The target is a DNA binding protein from an unclassified member of the Microviridae, possibly just one domain of it: MRTNIFSVYDSKALCYGVPFFMATVGAAVRAFQDVANDVNSVINRHPMDFVLYKIGEFDDEKGIVESLQPFISLGHGGDFVKPVSGVLKMTEGVK

The starting binder is a nanobody of 114 residues: DVQLQESGGGLVQAGGSLRLSCAASGSISSFDYGGWWRQAPGKEREFVARIILGKNIRLADSVKGRFTISIDSAENTLALQMNRLKPEDTAVYYCFADTSRSYWGQGTQVTVSS

Computed backbone of the complex, before any changes:
């Protein structure tokens, strides 16, 4: 089975979180949305500081991890938090 | 192997419009991520627009208000409507799609003459 590799970038800590695997981009985005809307999460408290990236793919036939270049931004936490107003703004970037 | 097929590029006068289309085939059942990048001669490939899960849209600042991105789920196509084109929009435009695996299209040339 082919799997996709994701990480949440913390723009204040300047680091990528522990990578995780999902079958699809949609699964990763929905999981990120759920965390961004969890009032107990750091992403909910600081939604503009965290960016979901797809960083690679795992090919289970060859046993190879393939890194994307560039990483694909799937949005900031602020893209997915239910807005109370229009105060959250996101800038789409390619790294 | 799955392919993305771009169409709709060409030569257009400044102020004109073009509609780019990207047809997905094979195992791409949807565009969880659908996006467009462009590359002008001597420049790095740059982001233009993307749509996530059919509704979360982001456009580059340079194209906001002029370009629109959309998905036709029935035809499994990604579209970029480009209005009020400028010579600075001249580039090769690349479709990018990702659901289970990432794919790049081969690119389509857009040339805007003044």
């Amino acid at each position: 089975m082919r799997t996709n590799i994701f990480s949440v970038y913390d723009s204040k800590a300047l680091c990528y979180g522990v990578p995780f695997f999902m079958a699809t981009v949609g699964a990763a985005v929905r999981a990120f949305q759920d965390v961004a809307n969890d009032v107990n999460s750091v992403i909910n408290r600081h939604p503009m500081d965290f960016v979901l990236y797809k960083i690679g793919e795992f090919d289970d036939e060859k046993g190879i991890v393939e890194s994307l270049q560039p990483f694909i931004s799937l949005g900031h936490g602020g893209d997915f938090v239910k807005p109370v107003s229009g105060v959250l703004k996101m800038t789409e970037g390619v790294k | 192997d799955v392919q993305l097929q771009e169409s709709g590029g060409g030569l257009v006068q400044a102020g004109g419009s073009l509609r780019l289309s990207c047809a997905a085939s094979g195992s791409i059942s949807s565009f969880d991520y659908g996006g467009w990048w462009r590359q002008a001669p001597g420049k790095e490939r740059e982001f233009v627009a993307r749509i996530i899960l059919g509704k979360n849209i982001r456009l580059a600042d340079s194209v906001k208000g002029r370009f629109t991105i959309s998905i036709d789920s029935a035809e499994n196509t990604l579209a970029l409507q480009m209005n009020r084109l400028k010579p600075e929009d001249t580039a090769v435009y690349y479709c990018f799609a990702d659901t289970s695996r990432s794919y790049w299209g081969q690119g389509t040339q857009v040339t805007v003459s003044s």

The site spans the target's helical residues Val25, Gly26, Val29, Asp79 and Phe80, strand residues including Arg2, Asn4, Lys54, Glu57, Ile72 and Leu74, and loop residues such as Thr24 and Pro70. Numbering runs sequentially along each chain rather than following an antibody scheme. All structures and binding effects here are computed, and only experiments could confirm them.

Each design is built on the current lead, initially the starting nanobody, and compared with it. Replacements are always in the binder.

Binder Ser102, in CDR3, hydrogen bonds to target Glu57 through both backbone and side chain. How would S102G change the interaction with the target?

Prediction: It likely wouldn't change it, and the current lead stays. Glycine keeps the backbone bond to Glu57, which suggests that the serine hydroxyl adds little.

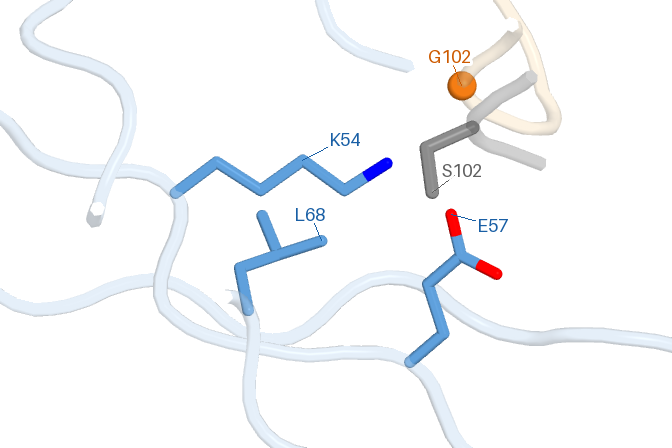
S102G beside target Lys54, Glu57 and Leu68, with the old side chain gray, the new one orange and target residues blue. In every panel, a dashed line is a polar contact in that particular model; the description keeps to bonds found in a majority of the models.

Binder Tyr33, in CDR1, rests against target Ile72 and Leu74. What does Y33R do to binding?

Prediction: It erodes binding severely, and no reliable bound arrangement emerges. A flexible, charged side chain is probably a poor substitute for an aromatic ring on this hydrophobic patch.

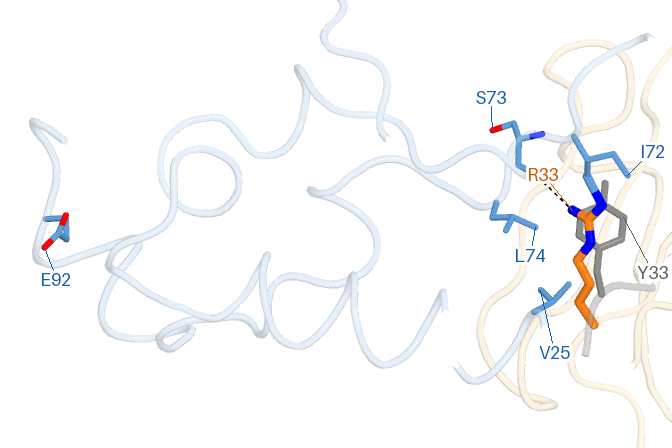
Y33R with target Val25, Ile72, Leu74 and Glu92.

Binder Asp32, also in CDR1, touches target Val25 and Gly26 and hydrogen bonds to the Gly26 backbone. Gain, loss or no change from D32Y?

Prediction: A large loss, with no convincing placement on the target. Tyrosine may be too bulky to approach the helix backbone as the short aspartate does.

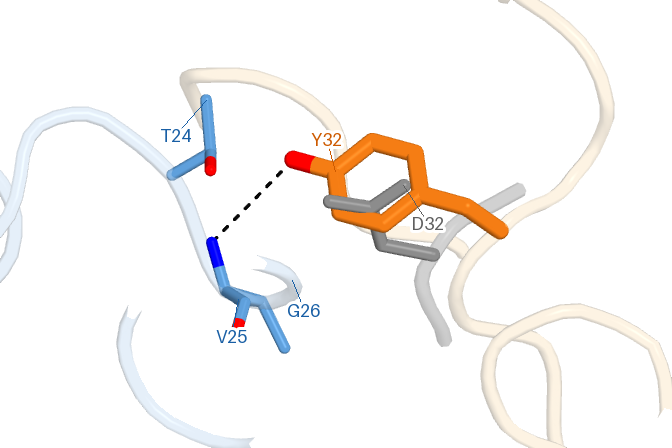
D32Y with target Thr24, Val25 and Gly26.

In CDR3, binder Asp98 contacts target Val25 and forms a salt bridge with Lys54, although it also lies near the like-charged Glu57. How would D98G affect the interaction?

Prediction: It would weaken it greatly, leaving the binding mode uncertain. Losing the salt bridge and packing apparently outweighs any relief from repulsion, and glycine may also loosen the loop.

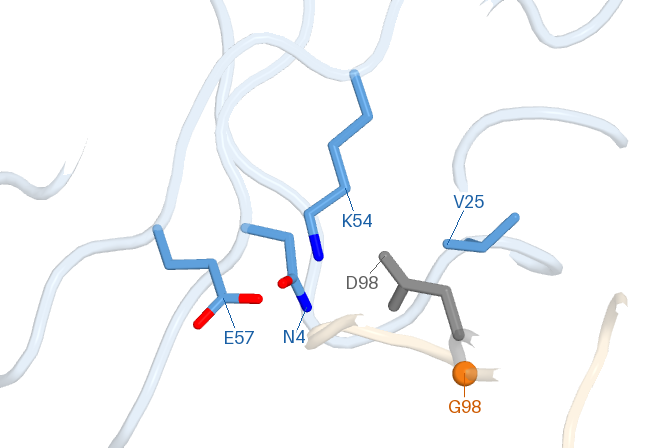
D98G laid onto the current lead's pose, with target Asn4, Val25, Lys54 and Glu57.

D32G removes the binder side chain that meets target Val25 and bonds to the Gly26 backbone. How does binding respond?

Prediction: It weakens. Gly32 makes no lasting contact, and a new one between binder Trp37 and target Pro70 does not compensate. With both a larger and a smaller residue faring worse, aspartate's reach and hydrogen bond seem to matter.

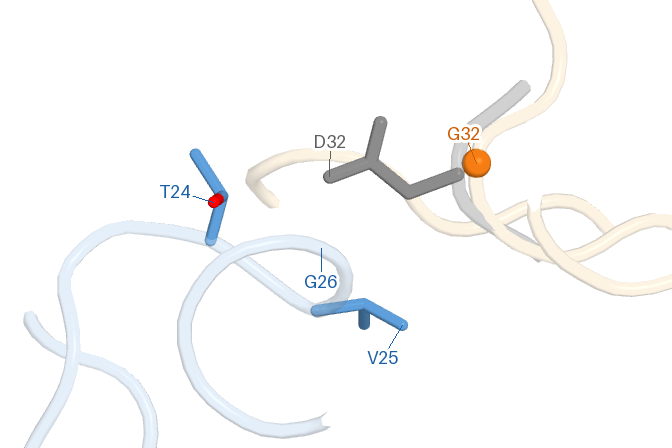
D32G with target Thr24, Val25 and Gly26.

Binder Ile52, in CDR2, lies against target Val29 and Leu74. Is I52L a gain, a loss or neither?

Prediction: A gain, and this design becomes the current lead. Leucine touches the same residues, while binder Trp37 picks up target Pro70. Leucine branches farther from the backbone than isoleucine, which may let the same hydrophobic volume fit more comfortably.

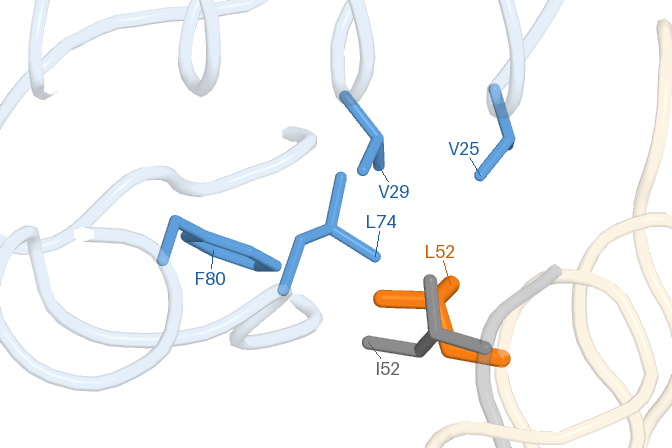
I52L with target Val25, Val29, Leu74 and Phe80.

Binder Arg50, in CDR2, forms a salt bridge with target Asp79 in the starting design, but in the current lead only grazes Ser73, Leu74 and Gly75. How would R50D change the interaction?

Prediction: It would weaken it sharply, with no dependable model of the complex. Such light contacts hardly explain this. Aspartate might repel target Asp79, or arginine might help support the binder's own structure.

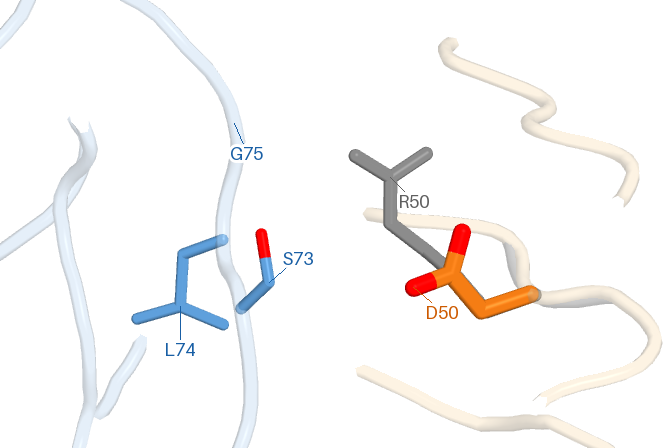
R50D laid onto the current lead's pose, with target Ser73, Leu74 and Gly75.

Binder Thr99, in CDR3, touches target Thr24 and shares a backbone hydrogen bond with Val25. What does T99L do to binding?

Prediction: It erodes binding. Leu99 holds no steady contact. Binder Asp32 loses its packing against target Gly26, Asp98 loses its packing against Lys54, and Ser102 trades its side-chain bond with Glu57 for one with Lys54. Leucine seems to unsettle the loop's fit.

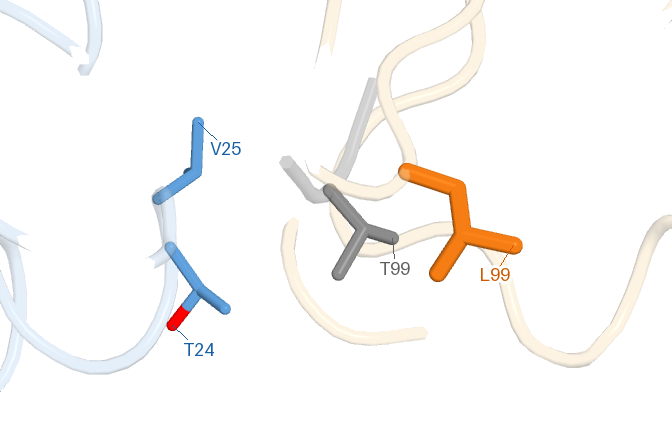
T99L with target Thr24 and Val25.

Binder Leu52 sits against target Val29 and Leu74. Gain, loss or no change from L52D?

Prediction: A large loss, and the binder finds no well-defined position. Burying a carboxylate against these nonpolar residues probably strips it of water without supplying a partner.

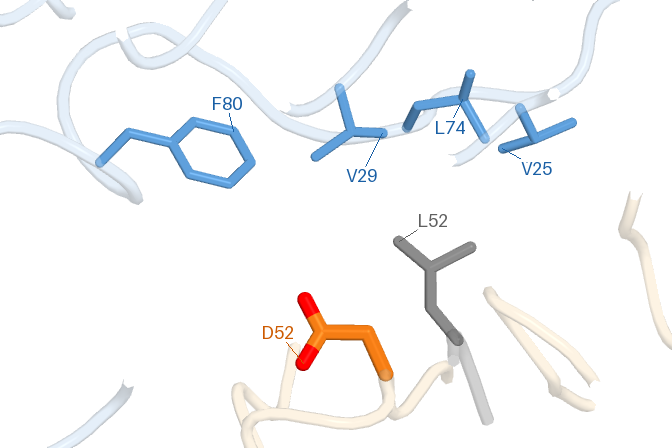
L52D with target Val25, Val29, Leu74 and Phe80.

How would T99R, replacing the binder threonine that touches target Thr24 and bonds to the Val25 backbone, change the interaction?

Prediction: It would strengthen it, and T99R joins I52L in the current lead. Arginine keeps the same contacts, so they do not explain the gain. Its slender stem and water-friendly tip may suit this spot better than leucine's branched, nonpolar end.

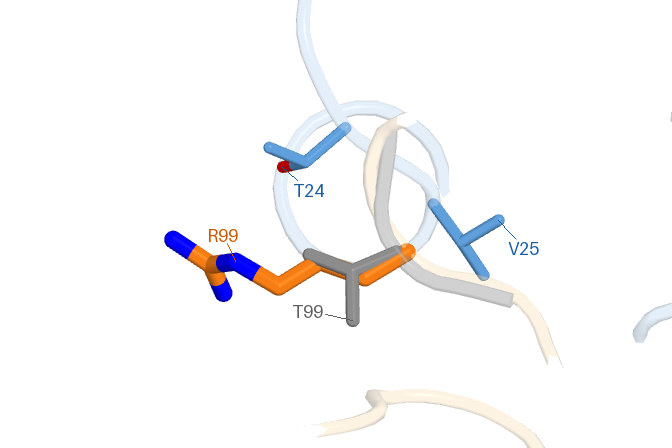
T99R with target Thr24 and Val25.

L52W puts a large aromatic group where binder Leu52 meets target Val29 and Leu74. How does that alter binding?

Prediction: It erodes binding badly, leaving no trustworthy bound structure. Tryptophan is hydrophobic, but probably too big for the space leucine fills.

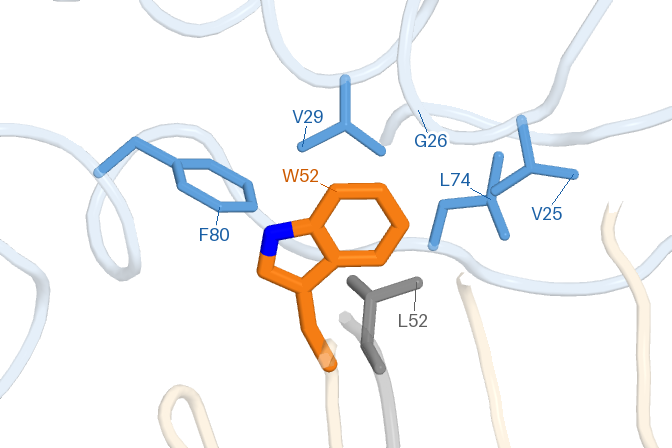
L52W with target Val25, Gly26, Val29, Leu74 and Phe80.

Binder Leu52 contacts target Val29 and Leu74, the Ser100 backbone bonds to target Asn4, and Ser102 bonds to target Glu57. Gain, loss or no change from L52F, S100R and S102D together?

Prediction: A large loss, with no settled binding mode. Phenylalanine may crowd the hydrophobic patch and aspartate may repel Glu57, but no single replacement can be blamed.

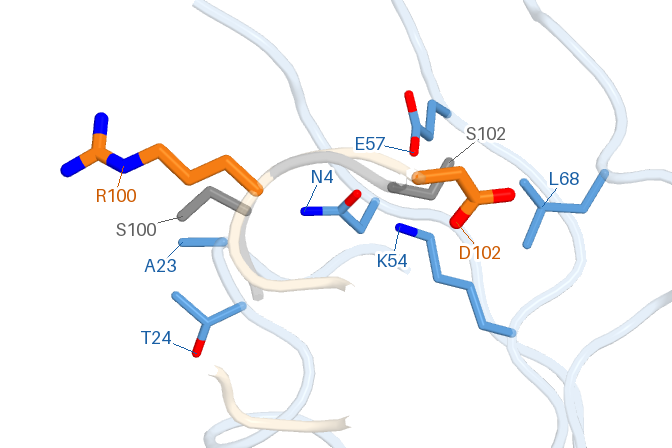
S100R and S102D laid onto the current lead's pose, with target Asn4, Thr24, Lys54 and Glu57.

In CDR3, binder Arg99 meets target Thr24 and Val25, Arg101 lies against the like-charged target Arg2, and Ser102 bonds to target Glu57. How would combining R99I, R101V and S102R change the interaction?

Prediction: It would weaken it greatly, and the complex cannot be modelled with confidence. The branched residues might distort the loop, or Arg102 might not fit. This design cannot separate those possibilities.

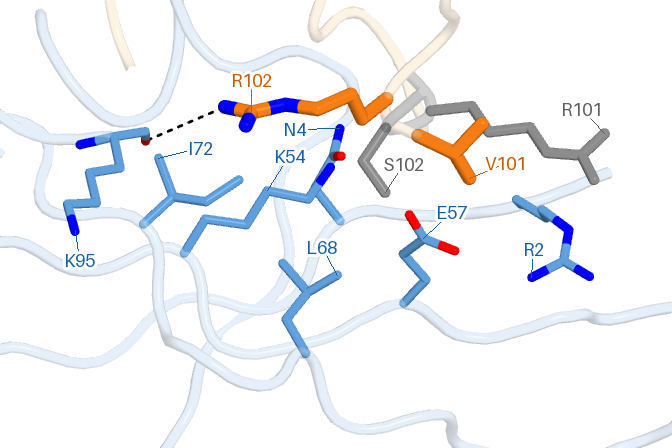
R101V and S102R with target Arg2, Asn4, Lys54 and Glu57.

R101D reverses the charge of binder Arg101, which touches the positive target Arg2. What happens to binding?

Prediction: It weakens. Asp101 still touches Arg2 but forms no salt bridge, and it sits close to the negative target Glu57. The replacement appears to exchange one repulsion for another.

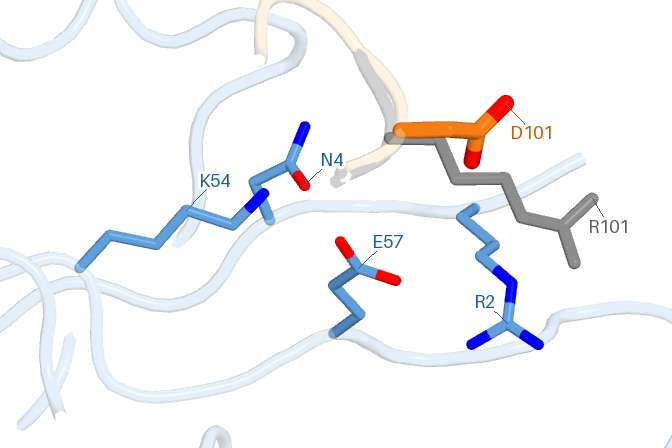
R101D with target Arg2, Asn4, Lys54 and Glu57.

Binder Asp98 touches target Val25 and pairs with Lys54, close to Glu57. Is D98F a gain, a loss or neither?

Prediction: A large loss. Phenylalanine still touches Val25 and Lys54, but the salt bridge is gone and the binder shifts. Its Asp32 leaves target Gly26 and its Leu52 leaves Val29, while Leu53 gains Val25 and Gly26 and the Arg99 backbone bonds to Asn4. Taken with D98G, this suggests that the charge pair helps hold the binder in place.

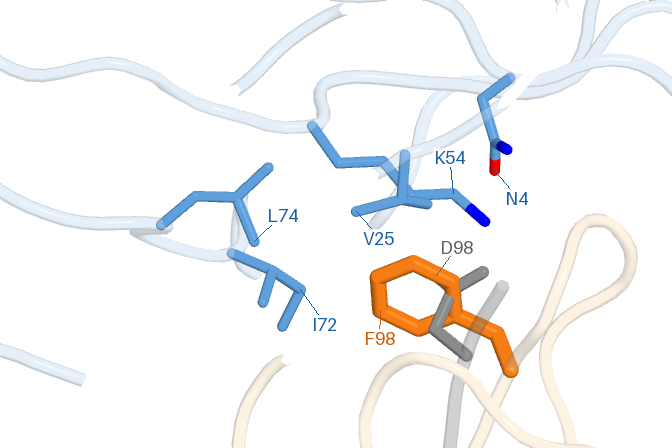
D98F with target Asn4, Val25, Lys54, Ile72 and Leu74.

Binder Arg58, in CDR2, forms a salt bridge with target Asp79, Asp98 forms one with target Lys54, and Arg99 meets target Thr24 and Val25. How would R58H, D98W and R99W together affect the interaction?

Prediction: They would weaken it severely, with no credible docked arrangement. Removing the salt-bridging residues while adding bulky rings is a plausible cause, though each replacement's share is unknown.

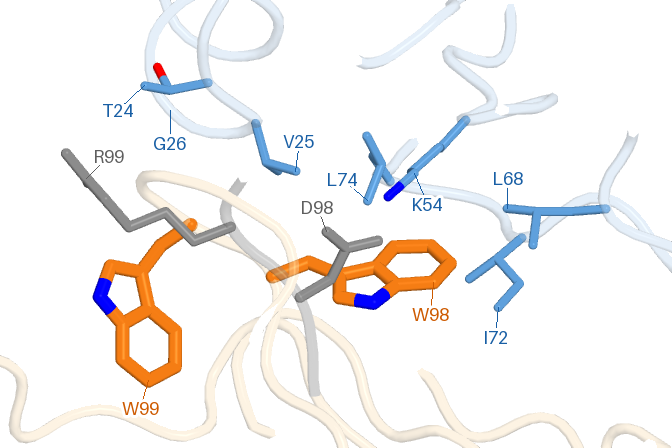
D98W and R99W with target Thr24, Val25, Gly26, Lys54 and Ile72.

In the current lead, binder Gly34 in CDR1 and Asn56 in CDR2 make no lasting target contact, while Ser102 bonds to target Glu57. What do G34L, N56R and S102A together do to binding?

Prediction: They boost binding, and all three enter the current lead. Arg56 hydrogen bonds to the backbone of target Asp79 and rests against Phe80. Ala102 keeps the backbone bond to Glu57, and Leu34 has no steady contact. Arginine's longer reach may help, but the gain belongs to the set.

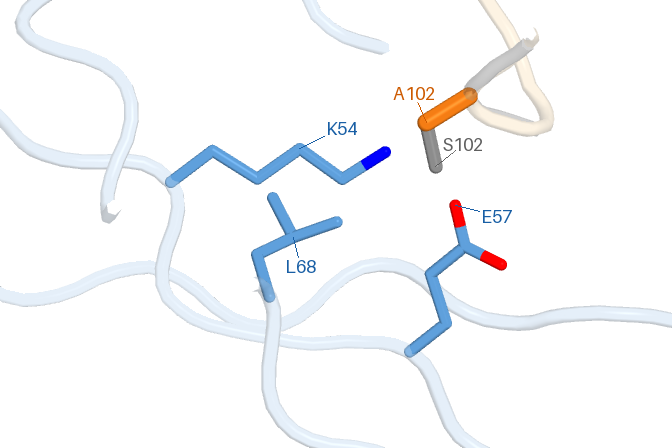
S102A with target Lys54, Glu57 and Leu68.

Binder Leu52 still contacts target Val29 and Leu74. Gain, loss or no change from L52G?

Prediction: A large loss. Gly52 loses hold of both residues, probably leaving a gap in the hydrophobic packing. New contacts from binder Leu53 to target Gly26 and binder Trp104 to target Ile72 do not make up for it.

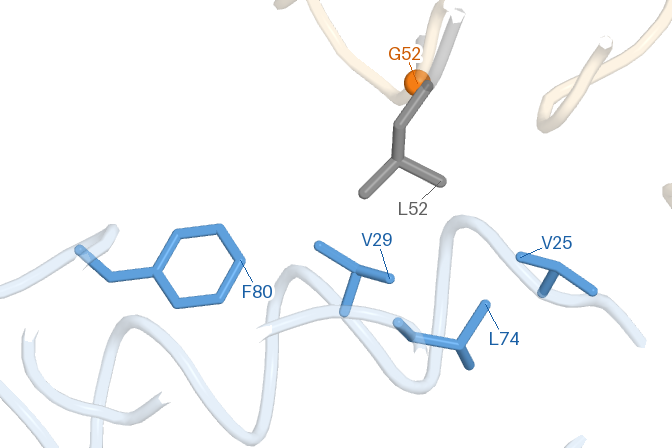
L52G with target Val25, Val29, Leu74 and Phe80.

Binder Arg58 pairs with target Asp79. How would R58H alone change the interaction?

Prediction: It would weaken it. Histidine touches Asp79 without forming a salt bridge, probably because it is shorter and mostly uncharged. Binder Arg50 gains a bond to the target Ser73 backbone and binder Trp104 reaches Ile72, but the design still falls behind.

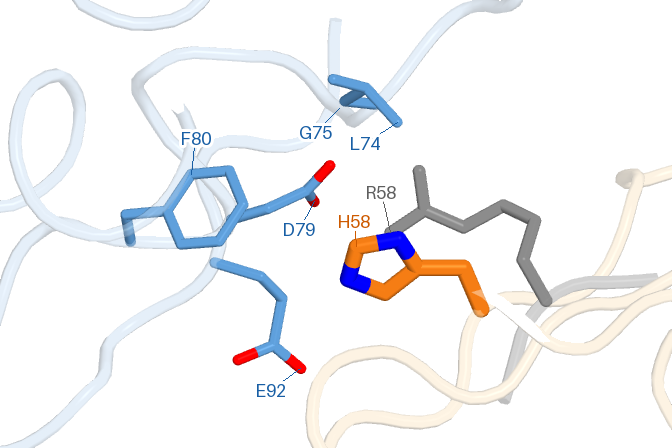
R58H with target Leu74, Gly75, Asp79 and Phe80.

The best design overall carries G34L, I52L, N56R, T99R and S102A. It is predicted to bind far better than the starting nanobody, with a confidently modelled interface.

Its sequence is: DVQLQESGGGLVQAGGSLRLSCAASGSISSFDYLGWWRQAPGKEREFVARILLGKRIRLADSVKGRFTISIDSAENTLALQMNRLKPEDTAVYYCFADRSRAYWGQGTQVTVSS

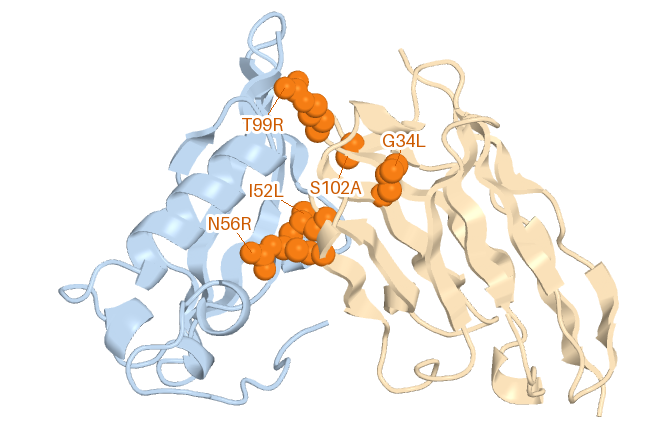
The final complex, with the target pale blue, the binder pale orange and side chains that differ from the start as orange spheres.

The predictions favor a binder that covers the target's hydrophobic patch with well-sized side chains. Binder Tyr33, Trp37 and Phe96 lie over target Ile72, while Leu52 spans Val29 and Leu74 and Leu53 adds to the cover of Val29. Position 52 is particular: leucine beats isoleucine, while glycine, aspartate and tryptophan all fare far worse.

Around that patch, the predictions favor Asp32 at the target's Gly26 backbone, Asp98 opposite Lys54, and Arg58 opposite Asp79. CDR3 adds backbone bonds to target Asn4, Val25 and Glu57. Arginine is preferred at binder position 99, and small residues suffice at 102. Arg56 reaches target Asp79 and Phe80, though its benefit is seen only alongside Leu34 and Ala102.

The replacements to avoid, on these predictions, are those that put charge on the hydrophobic patch, add bulky rings at binder positions 32, 52 or 98, remove the salt bridges, or turn binder Arg50 or Arg101 into aspartate.